User: An exposed tryptophan, beside a pair of cysteines, marks the site on this thioredoxin family protein from Ideonella.

The target is: MSTAESSPSSSPALLLACLCAAWCPTCVSYQEAFQALAAQHPEARLVWIDIEDHADALEAGDEDIPDIENFPTLLLLRDGQAVFHGTVLPHAQVAERLLQQAPSLRPLADASVRALARAVAGLAADPALDMG

The starting 84-residue minibinder is: SPEREARKRLRRIRWKLIAARQGAEEDGMSIDELVELLKRAGFSSDVAERLGRRVRNMENKREAYYRLVELLMEHAEREIYRNQ

This is the structural model for those sequences.
């Protein structure tokens, strides 16, 4: 079957989103580390999502999104599917390990996480959120 | 639906409270300082001060932060459902 796909991809296979709040000091300091990580990994899209600025978009779907227990919270999409969601320590090497492990992670089945993944994927169509 | 809108409002309040708690823990804020932060974030001064007083005397400061968030969430829940 000749299904050669030659169209240039405008979306990397990996999208790593950080959900944070602008007035949270942990988030403020982590944003710099996350931005530096994005520069080191141009093969992935790293996006920064302020949950107050984007609350309407995050909640646009019919399903509830997951509760946030602490910041930062990461969501990793592989080919549009969530393969990681959770609060992490605010260190770049944690996020870097997730990027490295992404091929071996399984898609998450939780409906609320999948709803969040759809909302984040929609937001990521706006390149203004890119950290790179 | 009204129920869905209430959940959205409570979630946004919870986001603010979690962010404030984390900032207070990182900066070592007193309960009074956290109360002032919450007032600047838009929480009712009367409510934040009253609930802050309920936790100020707790021996464990980290436990006091978590309890204050819990009390503020309970208050928000009552206010939102009172208007339903």
């Amino acid at each position: 079957m000749s299904t050669a796909e030659s169209s240039p991809s405008s979306s990397p296979a990996l999208l790593l989103a950080c959900l944070c709040a602008a007035w949270c000091p942990t988030c403020v300091s982590y944003q710099e580390a996350f931005q530096a990580l994005a520069a080191q990994h141009p093969e992935a899209r790293l996006v920064w999502i302020d949950i107050e600025d984007h609350a309407d978009a995050l909640e646009a779907g019919d399903e509830d999104i997951p509760d946030i227990e602490n910041f930062p919270t990461l969501l990793l999409l592989r080919d549009g599917q969530a393969v990681f969601h959770g609060t992490v320590l605010p260190h770049a090497q944690v996020a870097e390990r997730l990027l490295q492990q992404a091929p071996s992670l399984r898609p998450l089945a939780d409906a609320s996480v999948r709803a969040l993944a759809r909302a984040v994927a929609g937001l990521a169509a706006d390149p203004a959120l890119d950290m790179g | 639906s009204p129920e869905r809108e209430a959940r959205k409002r409570l979630r946004r309040i919870r986001w603010k409270l979690i962010a404030a708690r984390q900032g207070a823990e990182e900066d070592g804020m007193s309960i009074d300082e956290l109360v002032e932060l919450l007032k600047r974030a838009g929480f009712s001064s009367d409510v934040a001060e009253r609930l802050g007083r309920r936790v100020r005397n707790m021996e464990n400061k980290r436990e006091a932060y978590y309890r204050l968030v819990e009390l503020l969430m309970e208050h928000a829940e009552r206010e939102i459902y009172r208007n339903q």

Advisor: All structures and binding effects here are computed, not measured. Each step edits the best binder so far, called the reference.

User: What is the expected binding outcome of R4->A/R11->Q?

Advisor: Probably diminished binding. In the binder's first helix, R4 hydrogen-bonds to the backbone of target E59 and G61, while R11 forms salt bridges with target E59 and D64. The variant cannot be placed reliably, but removing positive charge plausibly hurts against this acidic patch.

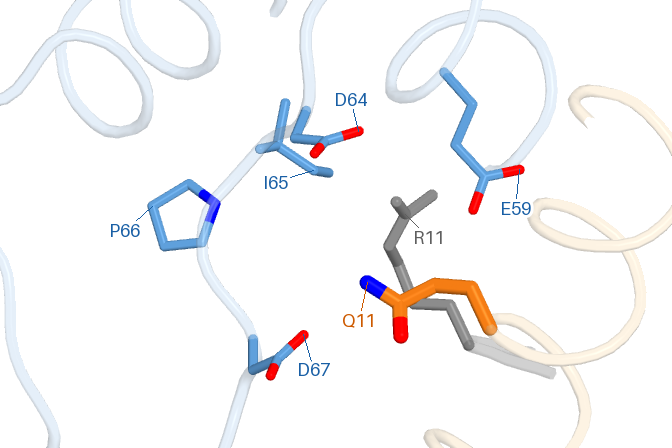
R11->Q near target E59 and D64, with the old side chain gray, the new orange and target residues blue. Dashes in these pictures mark polar contacts in a single prediction; a bond that most other predictions lack is treated as absent in the text.

User: How does R12->F/A41->L stack up against the reference?

Advisor: Roughly level in predicted binding, so it is not kept. Binder F12 trades salt bridges with target D56 and E59 for packing against E52. In the second helix, L41 touches target W23, as alanine does.

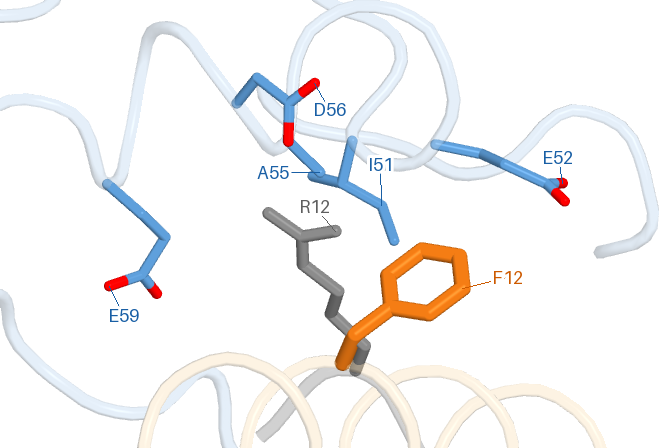
R12->F near target E52, D56 and E59.

User: Is R12->Y/K16->Y an upgrade or a downgrade?

Advisor: A predicted downgrade. Binder R12 pairs with target D56 and E59, and K16 with target E52. Neutral tyrosines cannot replace those salt bridges, though where they settle is uncertain.

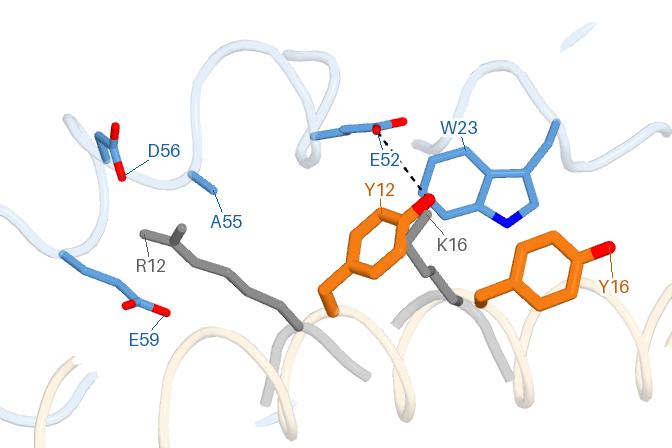
R12->Y/K16->Y near target W23, E52, D56 and E59.

User: Does R12->F/Q22->A tighten or loosen the modelled complex?

Advisor: It loosens it, leaving no dependable geometry. Binder Q22 lies against target N70 and F71 and hydrogen-bonds to the F71 backbone. Since F12 is tolerated alongside L41, losing the glutamine is the likelier cause.

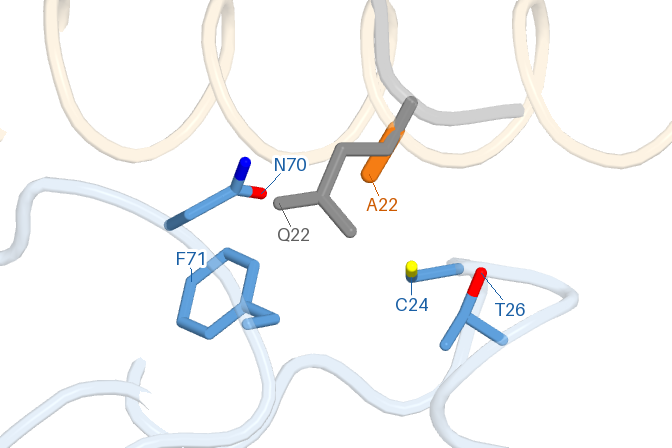
Q22->A near target N70 and F71.

User: Suppose R14->W/W15->L is introduced. What happens to binding?

Advisor: It is expected to weaken. Binder R14 only grazes target I68, but W15 nestles among target I51, A55, I65 and I68. The new arrangement is unclear; leucine may be too small for that hydrophobic patch.

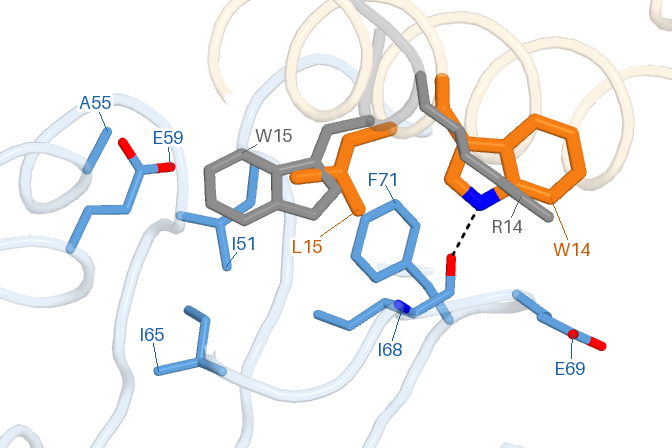
R14->W/W15->L near target I51, I65 and I68.

User: Which way does R7->Q/Q22->E shift affinity?

Advisor: Downward, by prediction. Binder Q7 loses the salt bridge to target D64, and E22 keeps target N70 but lets go of F71. Unlike glutamine, charged glutamate cannot donate a hydrogen bond, which may contribute.

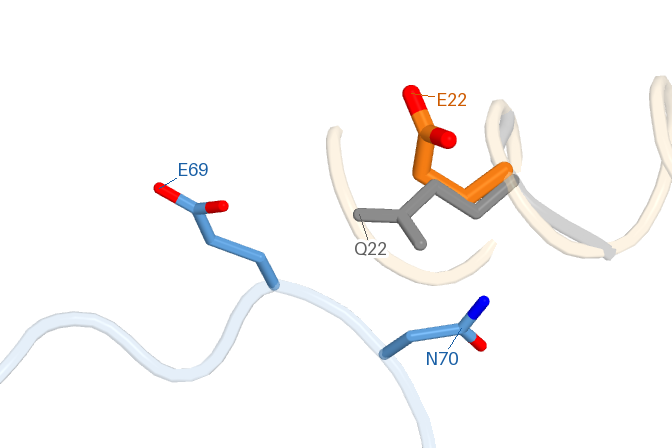
Q22->E near target E69 and N70, with the old binder overlaid on the new pose.

User: What outcome is expected from R14->Q/I18->V?

Advisor: Probably unchanged binding, so the starting design remains the reference. Binder Q14 gains a hydrogen bond to the target's I68 backbone, and V18 preserves the packing against target E69 and F71.

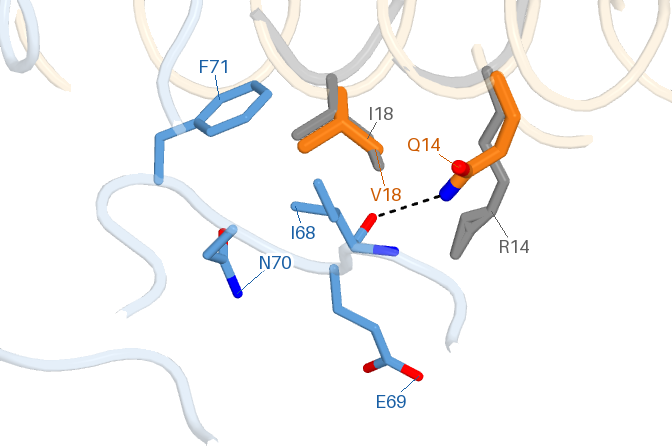
R14->Q/I18->V near target I68, E69 and F71.

User: How does K16->R/E79->V compare with the reference?

Advisor: About level in the model, and not retained. Binder R16 keeps the salt bridge to target E52 but leaves W23. Position 79, in the fourth helix, makes no lasting contact either way.

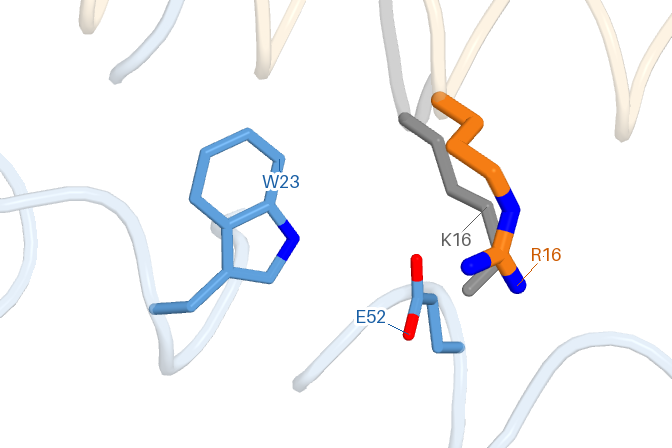
K16->R near target W23 and E52.

User: Upgrade or downgrade for I18->V/A41->M?

Advisor: A predicted upgrade, and the new reference. Binder V18 still meets target E69 and F71, and M41 still meets target W23. Binder Q22 gains target C24, although K16 loses its salt bridge. Flexible methionine may fit the tryptophan ring better than alanine, but neither edit is tested alone.

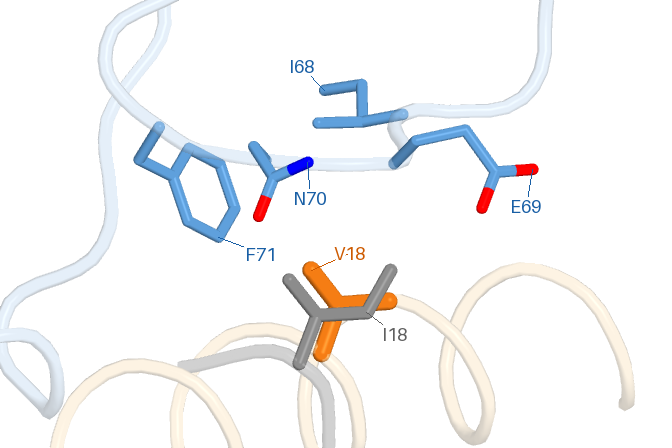
I18->V near target E69 and F71.

User: In the model, does R14->V/V18->T tighten or loosen the complex?

Advisor: It loosens it. Binder R14 now rests against target D67, a contact valine loses. T18 retains its packing and adds a hydrogen bond to the target's I68 backbone, yet its hydroxyl may be unwelcome beside aromatic F71.

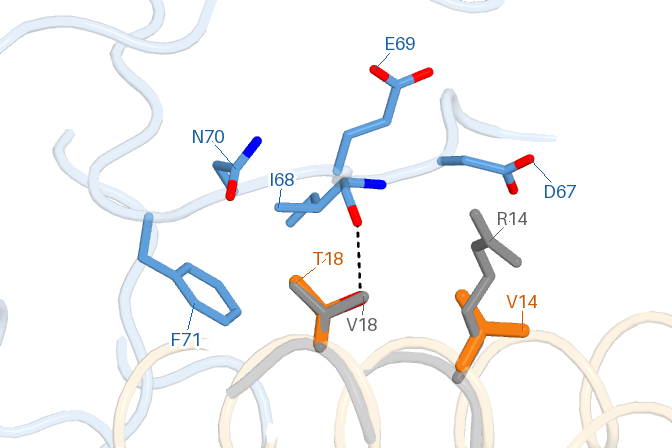
R14->V/V18->T near target D67, I68 and F71.

User: Suppose the binder carries K8->G/E26->K. What then?

Advisor: Predicted binding weakens greatly, with no trustworthy placement. Binder K8 hydrogen-bonds to the target's E59 backbone, and E26 to both backbone and side chain of target T26. Lysine cannot accept hydrogen bonds as glutamate does, and glycine may destabilize the helix.

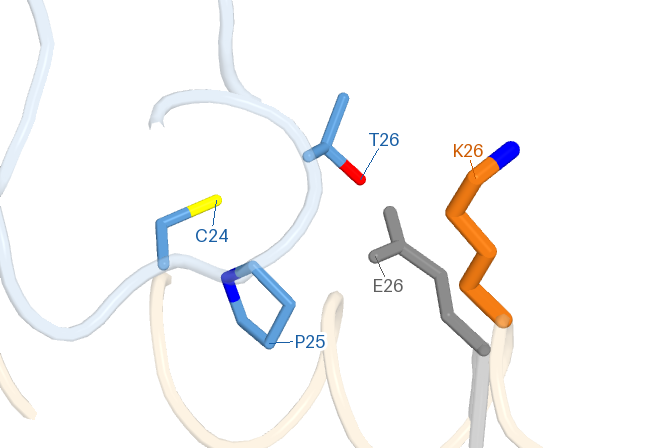
E26->K near target P25 and T26.

User: Predict how G23->N/D46->E shifts affinity.

Advisor: Upward in the model, and both edits carry forward. Binder G23 merely brushes target P25, whereas N23 packs against it and hydrogen-bonds to the target's W23 backbone. Position 46, in the third helix, stays off the interface, so asparagine is the likelier, though unproven, contributor.

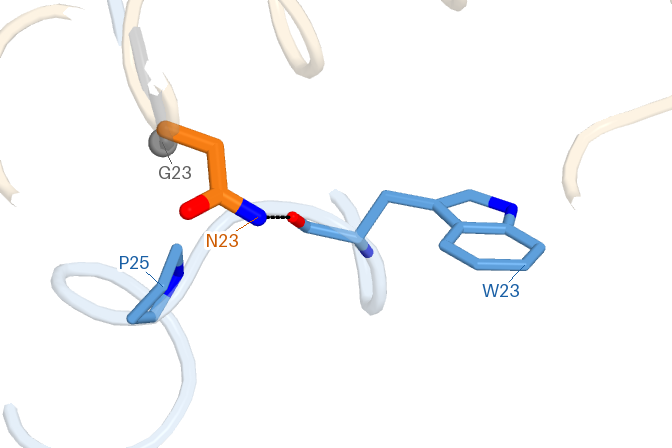
G23->N near target W23 and P25.

User: What is the expected outcome of R12->E/R14->M?

Advisor: Probably much diminished binding. Binder R12 pairs with target D56 and E59, and R14 touches target D67. The new contacts are unresolved, but glutamate would presumably turn attraction into repulsion.

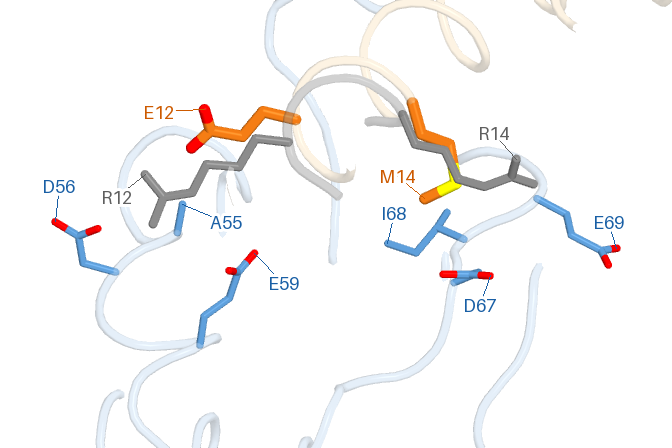
R12->E/R14->M near target D56, E59 and D67.

User: How does W15->Y/E26->D stack up?

Advisor: Far behind the reference in predicted binding. Binder Y15 keeps target I51 and I68 but exchanges A55 for W23 and F71. D26, perhaps too short, loses the hydrogen bonds to target T26. Binder R11 and R12 also lose their bridges to target D64 and E59, respectively.

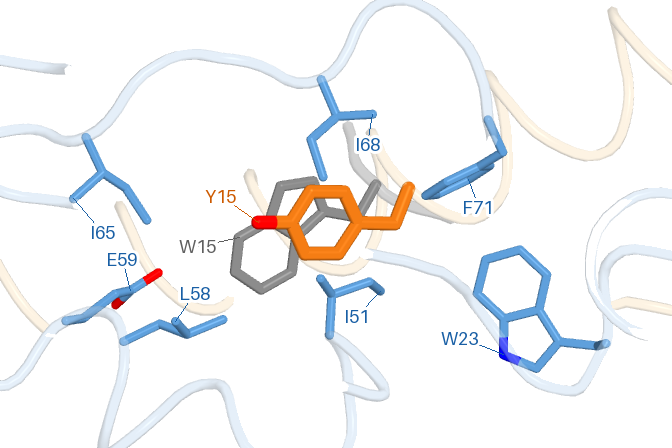
W15->Y near target W23, I51, I68 and F71.

User: Is R12->F/R21->H an upgrade or a downgrade?

Advisor: A large predicted downgrade. Binder F12 gives up arginine's salt bridges, and H21 loses hydrogen bonds to target N70 and the E69 backbone. The earlier tolerance of F12 points toward histidine's shorter reach, though the reference has since changed.

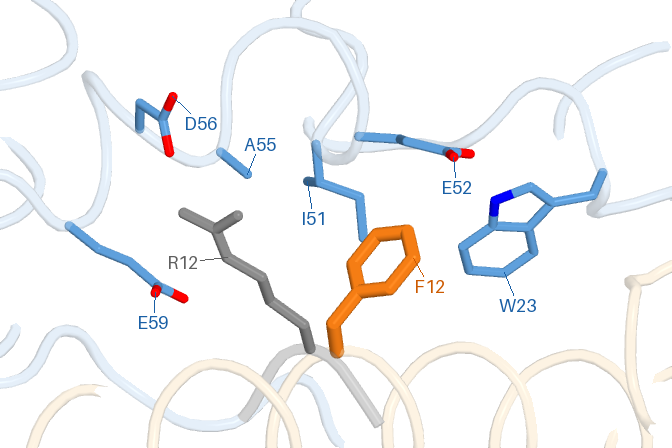
R12->F near target W23, E52, D56 and E59.

User: Does P2->A/D27->N tighten or loosen the modelled complex?

Advisor: It tightens it, and becomes the reference. Binder position 2 stays clear of the target, N27 only skims target P25, and W15 regains target I65. These contacts explain little; shedding a negative charge may help against an acidic target.

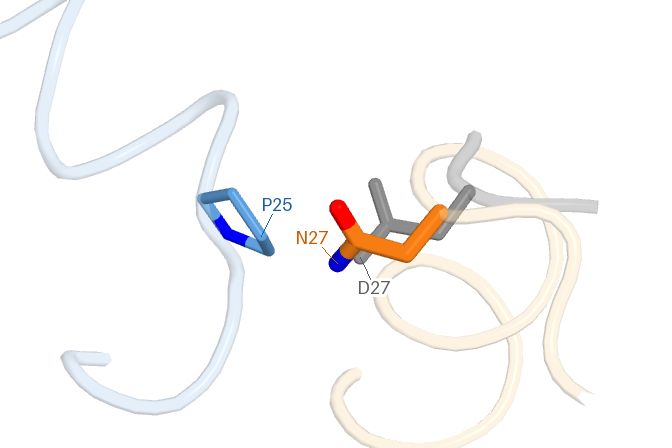
D27->N near target P25.

User: Suppose R11->Q/A19->G is introduced. How does binding respond?

Advisor: It is predicted to weaken. Binder Q11 swaps salt bridges with target E59 and D64 for hydrogen bonds to D67 and the I65 and P66 backbone. G19 lacks the methyl that rests on target W23 and F71. Either loss could matter.

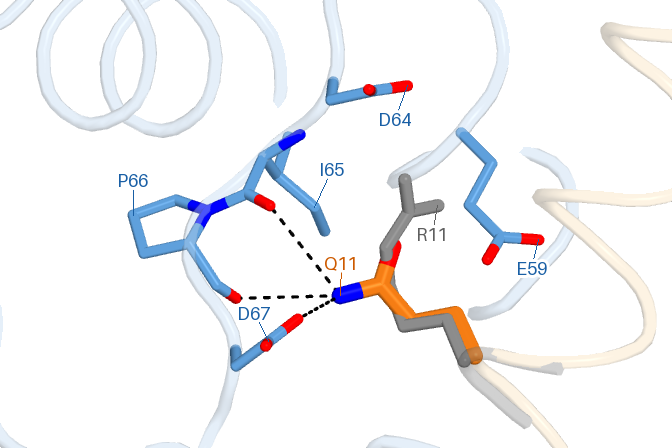
R11->Q near target E59, D64, I65, P66 and D67.

User: Which design is best overall, and what does this target want?

Advisor: The best carries P2->A/I18->V/G23->N/D27->N/A41->M/D46->E and is predicted to bind far better than the start.

Its sequence is: SAEREARKRLRRIRWKLVAARQNAEENGMSIDELVELLKRMGFSSEVAERLGRRVRNMENKREAYYRLVELLMEHAEREIYRNQ

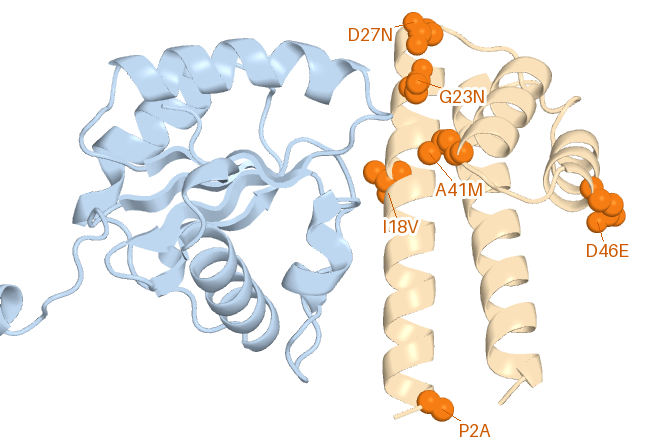
The final complex, target pale blue and binder pale orange, with changed side chains as orange spheres.

User: What do the predictions favor at each position?

Advisor: They favor a first helix that begins with positive side chains, R7, R11 and R12, facing target D56, E59 and D64. Its middle supplies bulky W15 for the target's isoleucines and compact, nonpolar V18 and A19 for target F71. Farther along, R21, Q22, N23 and E26 offer hydrogen bonds to the target's backbone, while M41 in the second helix covers target W23.

Because edits come in pairs, individual roles remain inferences. The predictions favor avoiding acid at binder position 12, lost charge at 11, smaller residues at 15, new glycines in the helix, and changes to the reach or hydrogen-bonding character of R21, Q22 and E26.